# Mutations at the interface between a minibinder and a Terriglobia AIM24 family protein

Target, an AIM24 family protein from Terriglobia (possibly a single domain of it): MKLRLQGNSLRLRLTRSEVVQLDGHGSVEEAASFGSGGRLTYRIHSRTGTEPLHADFSGGAITVLVPTETVRVWASGDEVGLYAQDGALRIAIEKDFRCLTRAGEEPDAYPHPTE

Starting minibinder, 77 residues: VKYKLELKYNNREDAEPITSEPISFEEAKAIAERRMGPMGRFHEGPRENEYYVAPPGFDPNDEEDTDTIVWRITRVQ

Structure prediction before any mutation:
Amino acid sequence: MKLRLQGNSLRLRLTRSEVVQLDGHGSVEEAASFGSGGRLTYRIHSRTGTEPLHADFSGGAITVLVPTETVRVWASGDEVGLYAQDGALRIAIEKDFRCLTRAGEEPDAYPHPTE
Amino acid sequence: VKYKLELKYNNREDAEPITSEPISFEEAKAIAERRMGPMGRFHEGPRENEYYVAPPGFDPNDEEDTDTIVWRITRVQ
Repeated sequence: MKLRLQGNSLRLRLTRSEVVQLDGHGSVEEAASFGSGGRLTYRIHSRTGTEPLHADFSGGAITVLVPTETVRVWASGDEVGLYAQDGALRIAIEKDFRCLTRAGEEPDAYPHPTE
Repeated sequence: VKYKLELKYNNREDAEPITSEPISFEEAKAIAERRMGPMGRFHEGPRENEYYVAPPGFDPNDEEDTDTIVWRITRVQ
């Protein structure tokens, strides 16, 4: 899972296996550990309800909340991503390039093109 | 007049062709907008007969953006 923060723009980009995990298990997460002992967690959780995409930052964790039915429809469809404006924050949850192409059927395949 | 529809990272050479044959502009735009979803936005590109459907916050004139995934529509006839 790739994280990009640029000002008030938050993007999480998921591999095919991560999209499947989010849909099947209701969550996907990853962390970066710093040499000084700090840890940044970034995750997506699905939940019941109809609330728009919302992001929170607390306890060293970025958490994006998404309705379960929204994830189910998105994971089984061909839309690139889910997008919302959460106050000043733009939120994007996207499938990676390989997940979007006919040629990228293998889970966690090396993205094309490589950056 | 016919167009091709491609999926790509912005400002990179590689592109994935989505349509096997040239199609109308209206068909290409409709496919791109459906795939990008309701928050997708249509843009004219920096070159003539080049158009994009892209997520919110995309700037078609930002030559340093090589990371946004976009749908590119280009004239082929």

The target site comprised helical residues F97, L100 and T101, strand residues including R11, R13 and Y83, and loop residues including D78 and V80. It thus offered hydrophobic surface alongside charges of both signs. All structures and binding effects described here were predicted by computation, and none was measured.

Each mutant was built on the reference, meaning the best design up to that point, and compared with it. The starting minibinder was the initial reference.

## The binder's loops, first helix and first strand

P55→I and P56→Y replaced adjacent loop prolines that both rested against target Y83. According to the model, the pair likely diminished binding, and it was not kept. No reliable bound structure emerged. Proline restricts the backbone and stacks well on aromatic rings, so the mutant may have lost both loop shape and fit.

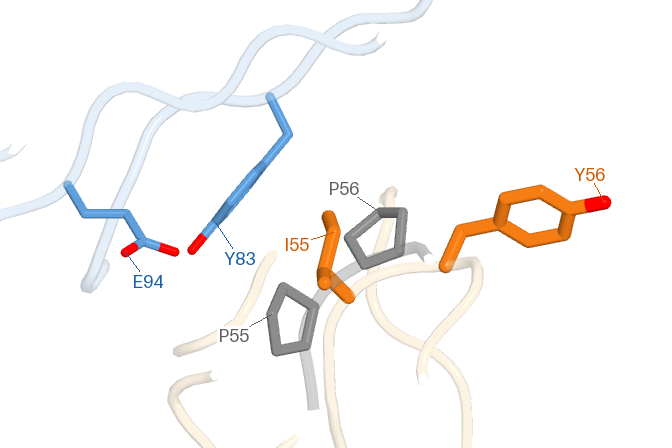
Binder mutations P55→I and P56→Y near target Y83 and E94, with old side chains in gray, new ones in orange and target residues in blue. Throughout, dashed lines are the polar contacts of just the one model drawn; only those that persist from model to model count as bonds in the text.

Y9→E removed a first-strand ring that contacted target F97. It came with R35→A in the first helix, where the arginine formed a salt bridge with target D78 and hydrogen bonds to the backbone of D78 and L100. The predicted interaction suffered, and the reference stood. The mutant could not be placed with confidence. Glutamate is a poor partner for a phenyl ring and alanine cannot supply arginine's side-chain bonds, so either could have been responsible.

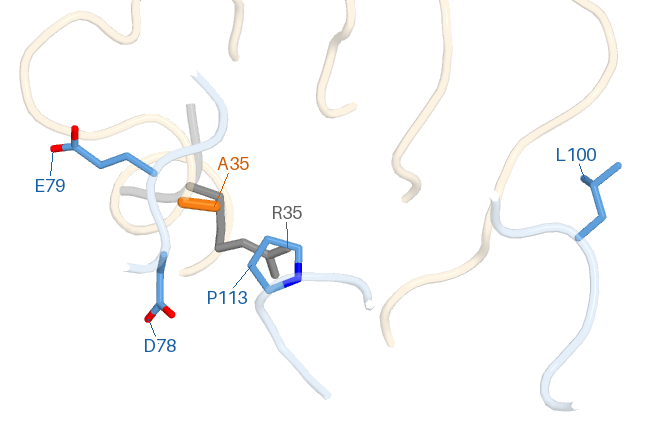
Binder R35→A with target D78, E79, L100 and P113.

L7→Q altered a first-strand leucine lying against target F97 and L100, and M36→Y a helical methionine against target V80. The pairing was computed to be unfavorable and was dropped. Its binding geometry was uncertain. A polar amide may have suited the hydrophobic patch poorly, or a rigid ring may not have fitted where flexible methionine had.

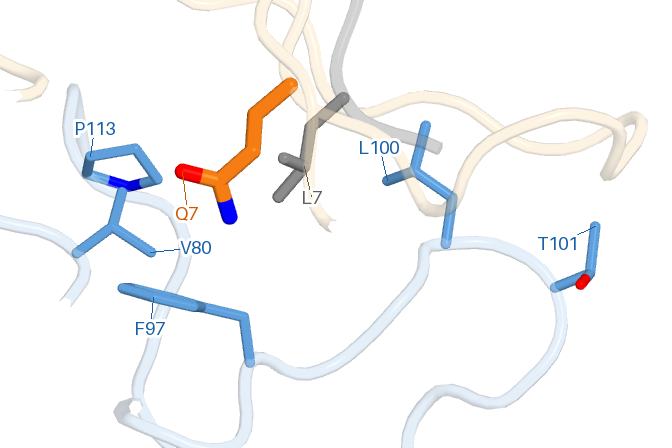
Binder L7→Q with target V80, F97, L100 and T101.

E16→K and M39→E changed loop residues that touched target T101 and Y83, respectively. Together they appeared inconsequential for predicted binding, and the reference was unchanged. Binder K16 still met T101 and also reached F97, while E39 stayed against Y83. These contacts may have needed only the aliphatic stretch of a long side chain, whatever its terminal charge.

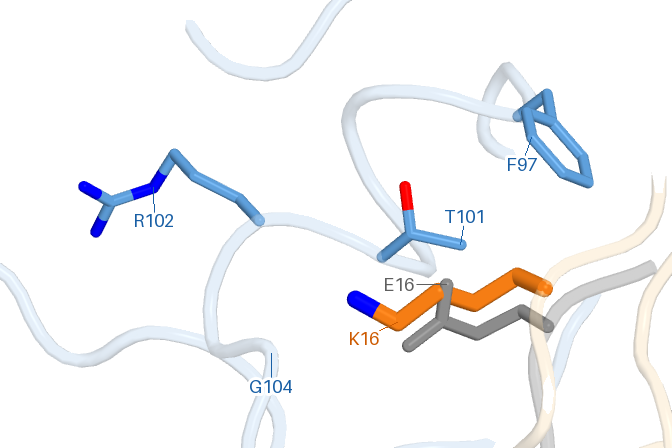
Binder E16→K with target F97, T101, R102 and G104.

R35→I removed the arginine bonded to target D78 and L100, while P56→F replaced a proline on target Y83. With both in the binder, modelled engagement was impaired, and neither was retained. No dependable complex was obtained. Added hydrophobic surface presumably did not make up for the lost polar bonds, the lost loop rigidity, or both.

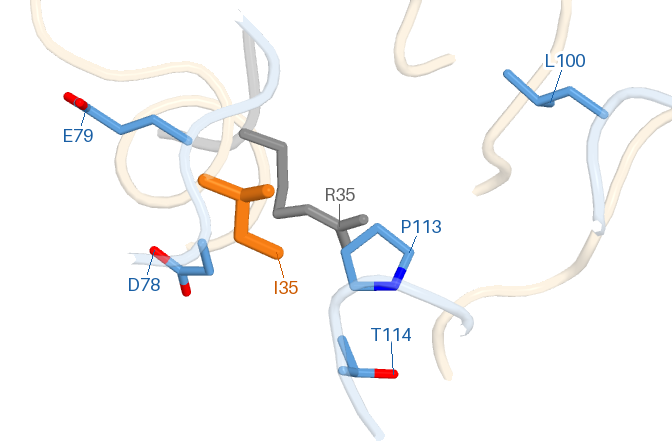
Binder R35→I with target D78, E79, L100 and P113.

## The binder's fourth strand and surrounding loops

D67→E lengthened a loop aspartate that formed salt bridges with target R11 and R13. I69→V shortened a fourth-strand residue nestled against target R13, F97 and L100. For this mutant, predicted affinity held steady, and the reference remained. The binder shifted, with E67 keeping the R13 salt bridge and hydrogen bonding through its backbone to R11 and R13. V69 now met target V80, binder I18 reached L100, and binder Y9 bonded to the F97 backbone, although E16 left T101. The new contacts seemed to offset those lost.

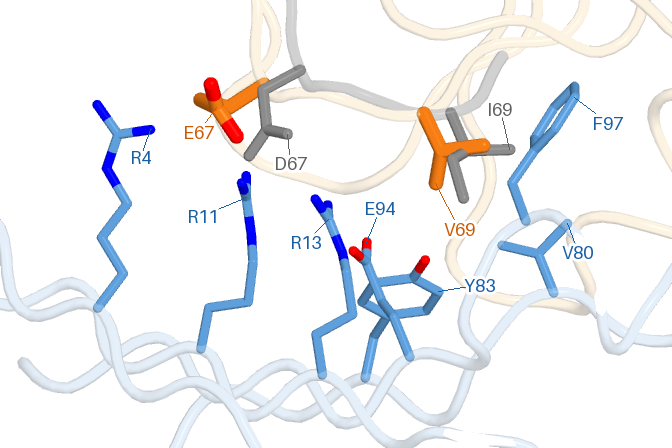
Binder D67→E and I69→V with target R4, R11, R13, V80 and F97.

R12→A and E21→A removed charged loop side chains that had no persistent contact with the target. The model suggested essentially no effect on binding, and they were not adopted. Neither alanine engaged the target. The binder nevertheless moved, bringing its Y9 to target R13 and D96 and drawing L7 and I69 away from L100, apparently an even exchange.

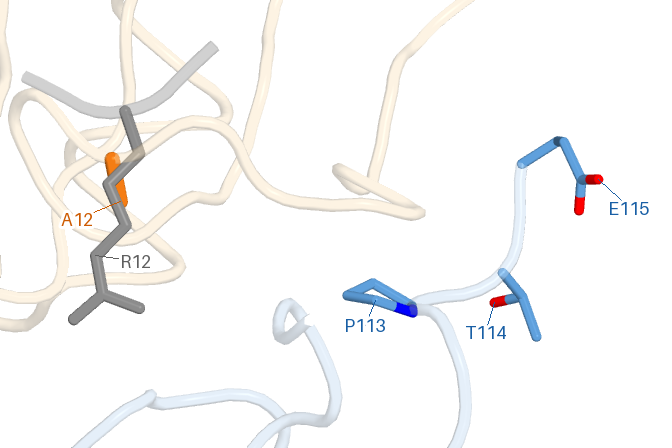
Binder R12→A with target P113, T114 and E115.

N61→D and T66→D added negative charge at loop positions that likewise lacked lasting target contacts. The interaction was predicted to benefit, and this mutant became the reference. Neither aspartate made a steady contact, so direct interactions did not explain the gain. Longer-range attraction to target R11 and R13, the partners of nearby binder D67, was one possibility, and a better-organized loop was another.

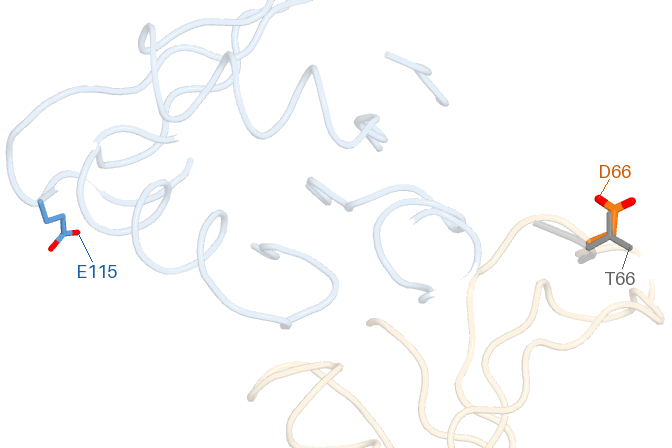
Binder T66→D with target E115.

R47→D reversed the charge of a loop residue with no stable target contact, and W71→F reduced a fourth-strand aromatic that sat on target V80. The combination was computed to be strongly favorable and became the reference, which also retained D61 and D66. F71 still sat on V80, and D47 remained uninvolved, leaving the size of the gain unexplained by contacts. The smaller ring may have fitted more neatly, or the charge reversal may have acted at a distance. Their contributions were not separated.

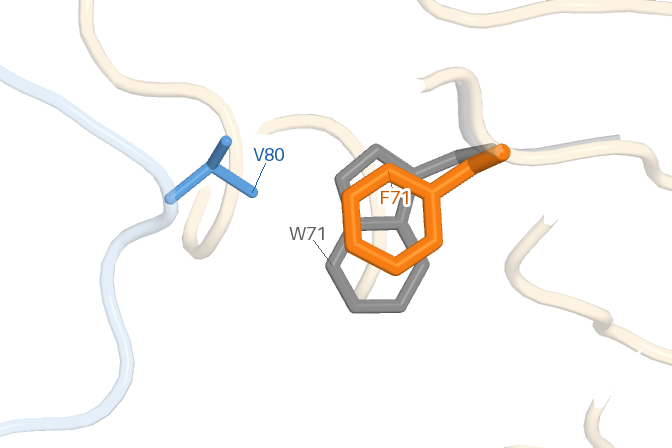
Binder W71→F with target V80.

## The surface facing target V80, Y83, F97 and L100

L7→Y enlarged the leucine against target F97 and L100, and G57→K added a side chain at a loop position that only grazed target R90. The pair appeared highly detrimental to predicted binding and was discarded. The model found no convincing bound arrangement. Tyrosine may have crowded the patch, while lysine could have been repelled by R90 or strained a loop that relied on glycine.

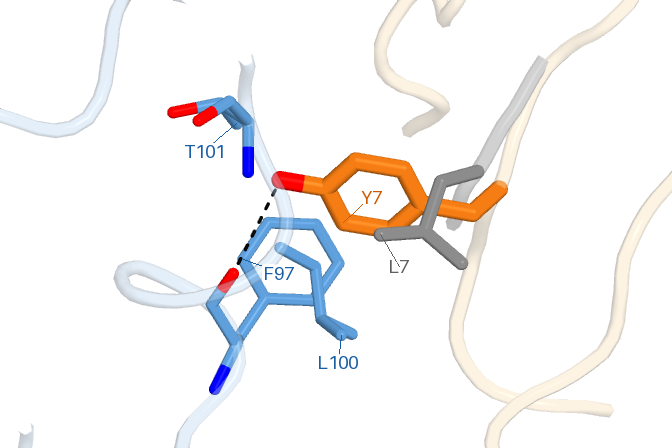
Binder L7→Y with target F97, L100 and T101.

M36→V shortened a methionine that, in this reference, contacted target V80 and Y83. I69→Y replaced the isoleucine against target R13, F97 and L100. When the binder took on both, its expected engagement was impaired, and the reference was kept. Y69 preserved those contacts, reached V80 and E94, and hydrogen bonded to R13 and the backbone of K95 and F97. V36, however, only brushed G81 and Y83. Lost methionine packing, or the cost of accommodating tyrosine, may have outweighed the extra bonds.

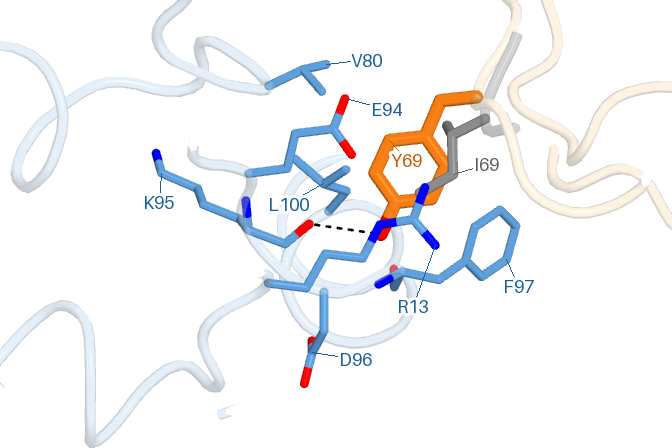
Binder I69→Y with target R13, V80, E94, K95, F97 and L100.

L7→I and I69→L exchanged isomers at positions that both touched target F97 and L100, with I69 also touching R13. Predicted affinity declined, and the exchange was not carried forward. The binder shifted so that neither residue reached L100. I7 met F97 and P113, L69 met V80, E94 and F97, and binder Y9 and E16 both left F97. Since size and hydrophobicity were conserved, side-chain branching probably mattered.

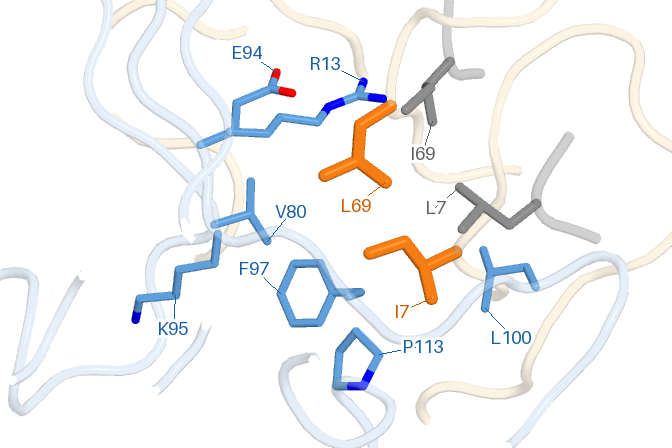
Binder I69→L and L7→I with target R13, V80, E94, F97, L100 and P113.

R35→I, again removing the arginine bonded to target D78 and L100, was combined with I69→M at the contact with target R13, F97 and L100. By the model's account, binding was likely much diminished, and the mutant was set aside. In the shifted complex, I35 still touched D78 and kept the backbone-to-backbone bond with V80, but the salt bridge and side-chain hydrogen bonds were gone. M69 retained F97 and L100 while trading R13 for V80. Loss of the arginine's bonds was a plausible cause, consistent with the earlier mutants at position 35, though methionine may have contributed.

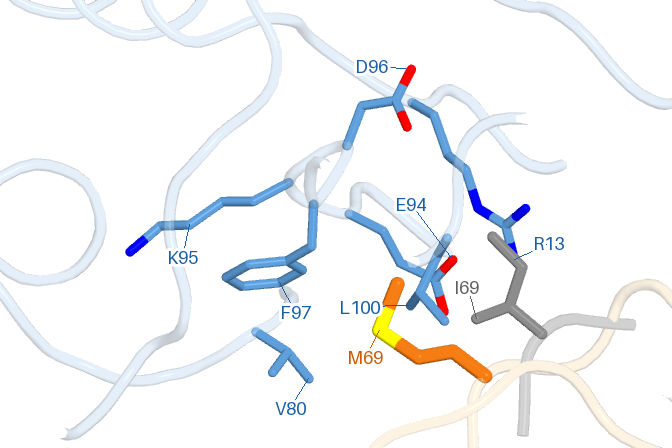
Binder I69→M with target R13, V80, F97 and L100.

D67→V removed the charge paired with target R11 and R13, and F71→Q replaced the ring on target V80. The modelled interaction suffered greatly, leaving the reference in place. V67 kept only its backbone hydrogen bond to R13, and Q71 scarcely reached V80. Binder E16 also lost T101, and R35 lost its bond to L100. A nonpolar group facing arginines and a polar group facing valine probably both matched their surroundings poorly.

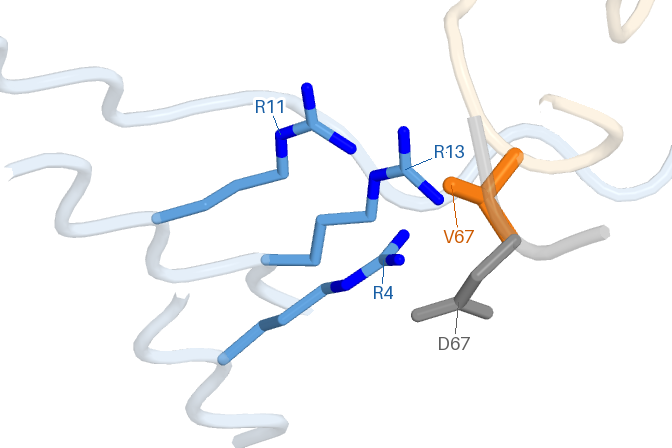
Binder D67→V with target R4, R11 and R13.

L7→F put a ring in place of the leucine on target F97 and L100, while P56→E replaced a proline on target Y83. The computed effect was strongly unfavorable, and both were dropped. The binder moved, F7 exchanged L100 for P113, and E56 had no steady partner. Binder Y9 and E16 lost F97, and binder R12 came close to the like-charged target R13. The larger ring may have displaced the first strand as the loop lost its hold on Y83.

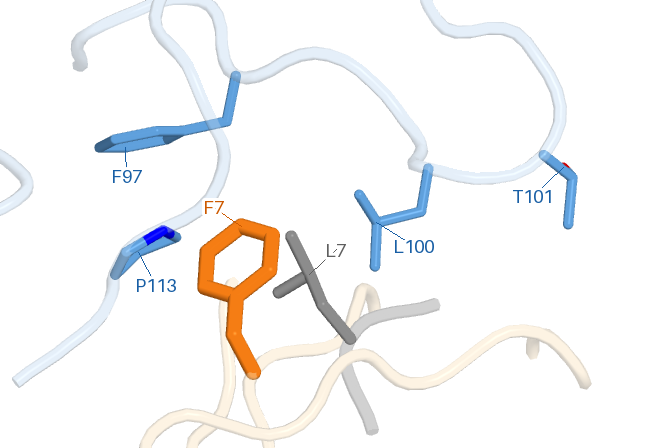
Binder L7→F with target F97, L100, T101 and P113.

I69→R introduced a positive charge at the contact with target R13, F97 and L100, and F71→L removed the aromatic ring from target V80. They appeared severely detrimental to predicted binding and were not retained. R69 lay against E94 and F97 without a salt bridge, and L71 made only marginal contact with V80. Binder L7 lost L100, and Y9 and E16 lost F97. Arginine may have disturbed the hydrophobic cluster, and leucine apparently lacked the reach of phenylalanine.

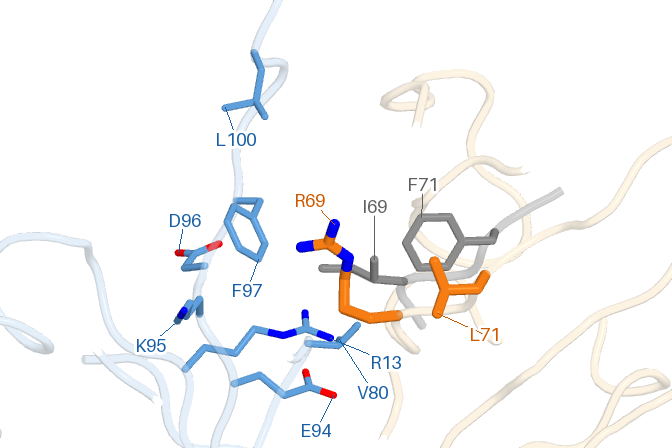
Binder I69→R and F71→L with target R13, V80, E94, F97 and L100.

L7→I, at the contact with target F97 and L100, was paired with P56→S, at the contact with target Y83. With these mutations, engagement was expected to be impaired, and the reference stood. I7 retained both partners, whereas S56 left Y83 and only skimmed R90. This pointed toward loss of the proline, although a subtler cost of isoleucine could not be excluded.

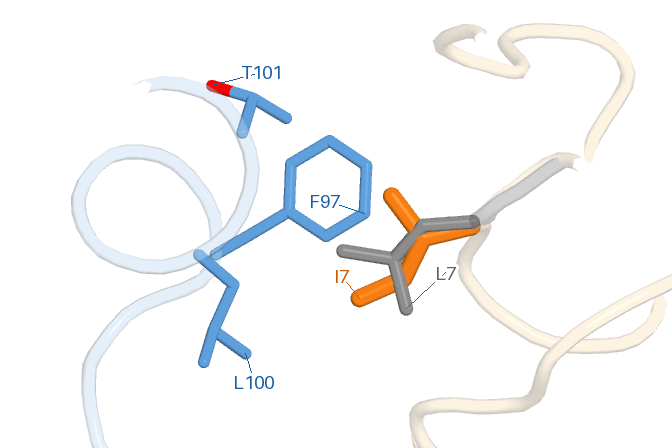
Binder L7→I with target F97, L100 and T101.

## The complete interface

The best design carried R47→D, N61→D, T66→D and W71→F. It was predicted to bind far better than the starting minibinder, with a confidently modelled interface.

Its sequence was: VKYKLELKYNNREDAEPITSEPISFEEAKAIAERRMGPMGRFHEGPDENEYYVAPPGFDPDDEEDDDTIVFRITRVQ

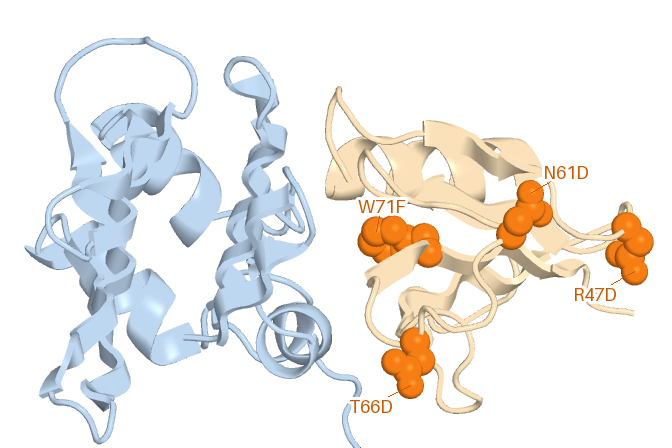
The whole final complex, with the target in pale blue, the binder in pale orange and side chains that differ from the start as orange spheres.

Because mutations were made in pairs, preferences at single positions were inferences. The predictions favored a closely fitted hydrophobic surface: binder L7 and I69 against target F97 and L100, Y9 against F97, F71 and M36 against V80, and M36, P55 and P56 against Y83. They also favored complementary charges, with binder R35 paired with target D78, as was the unmutated R34, and an acidic residue at binder position 67 facing target R11 and R13. Aspartates at positions 47, 61 and 66 accompanied the predicted gains without steady target contacts. Positions 12, 16, 21 and 39 seemed permissive, and valine at 69 was tolerated alongside E67.

The predictions argued against replacing binder L7, R35 or P56, since every mutant that did so fared worse. Also disfavored were mutants with a larger or differently branched residue at 69, a nonpolar one at 67, or a shorter or nonaromatic one at 36 or 71, respectively. Overall, the model favored preserving shape and charge pairing over adding bulk at the interface.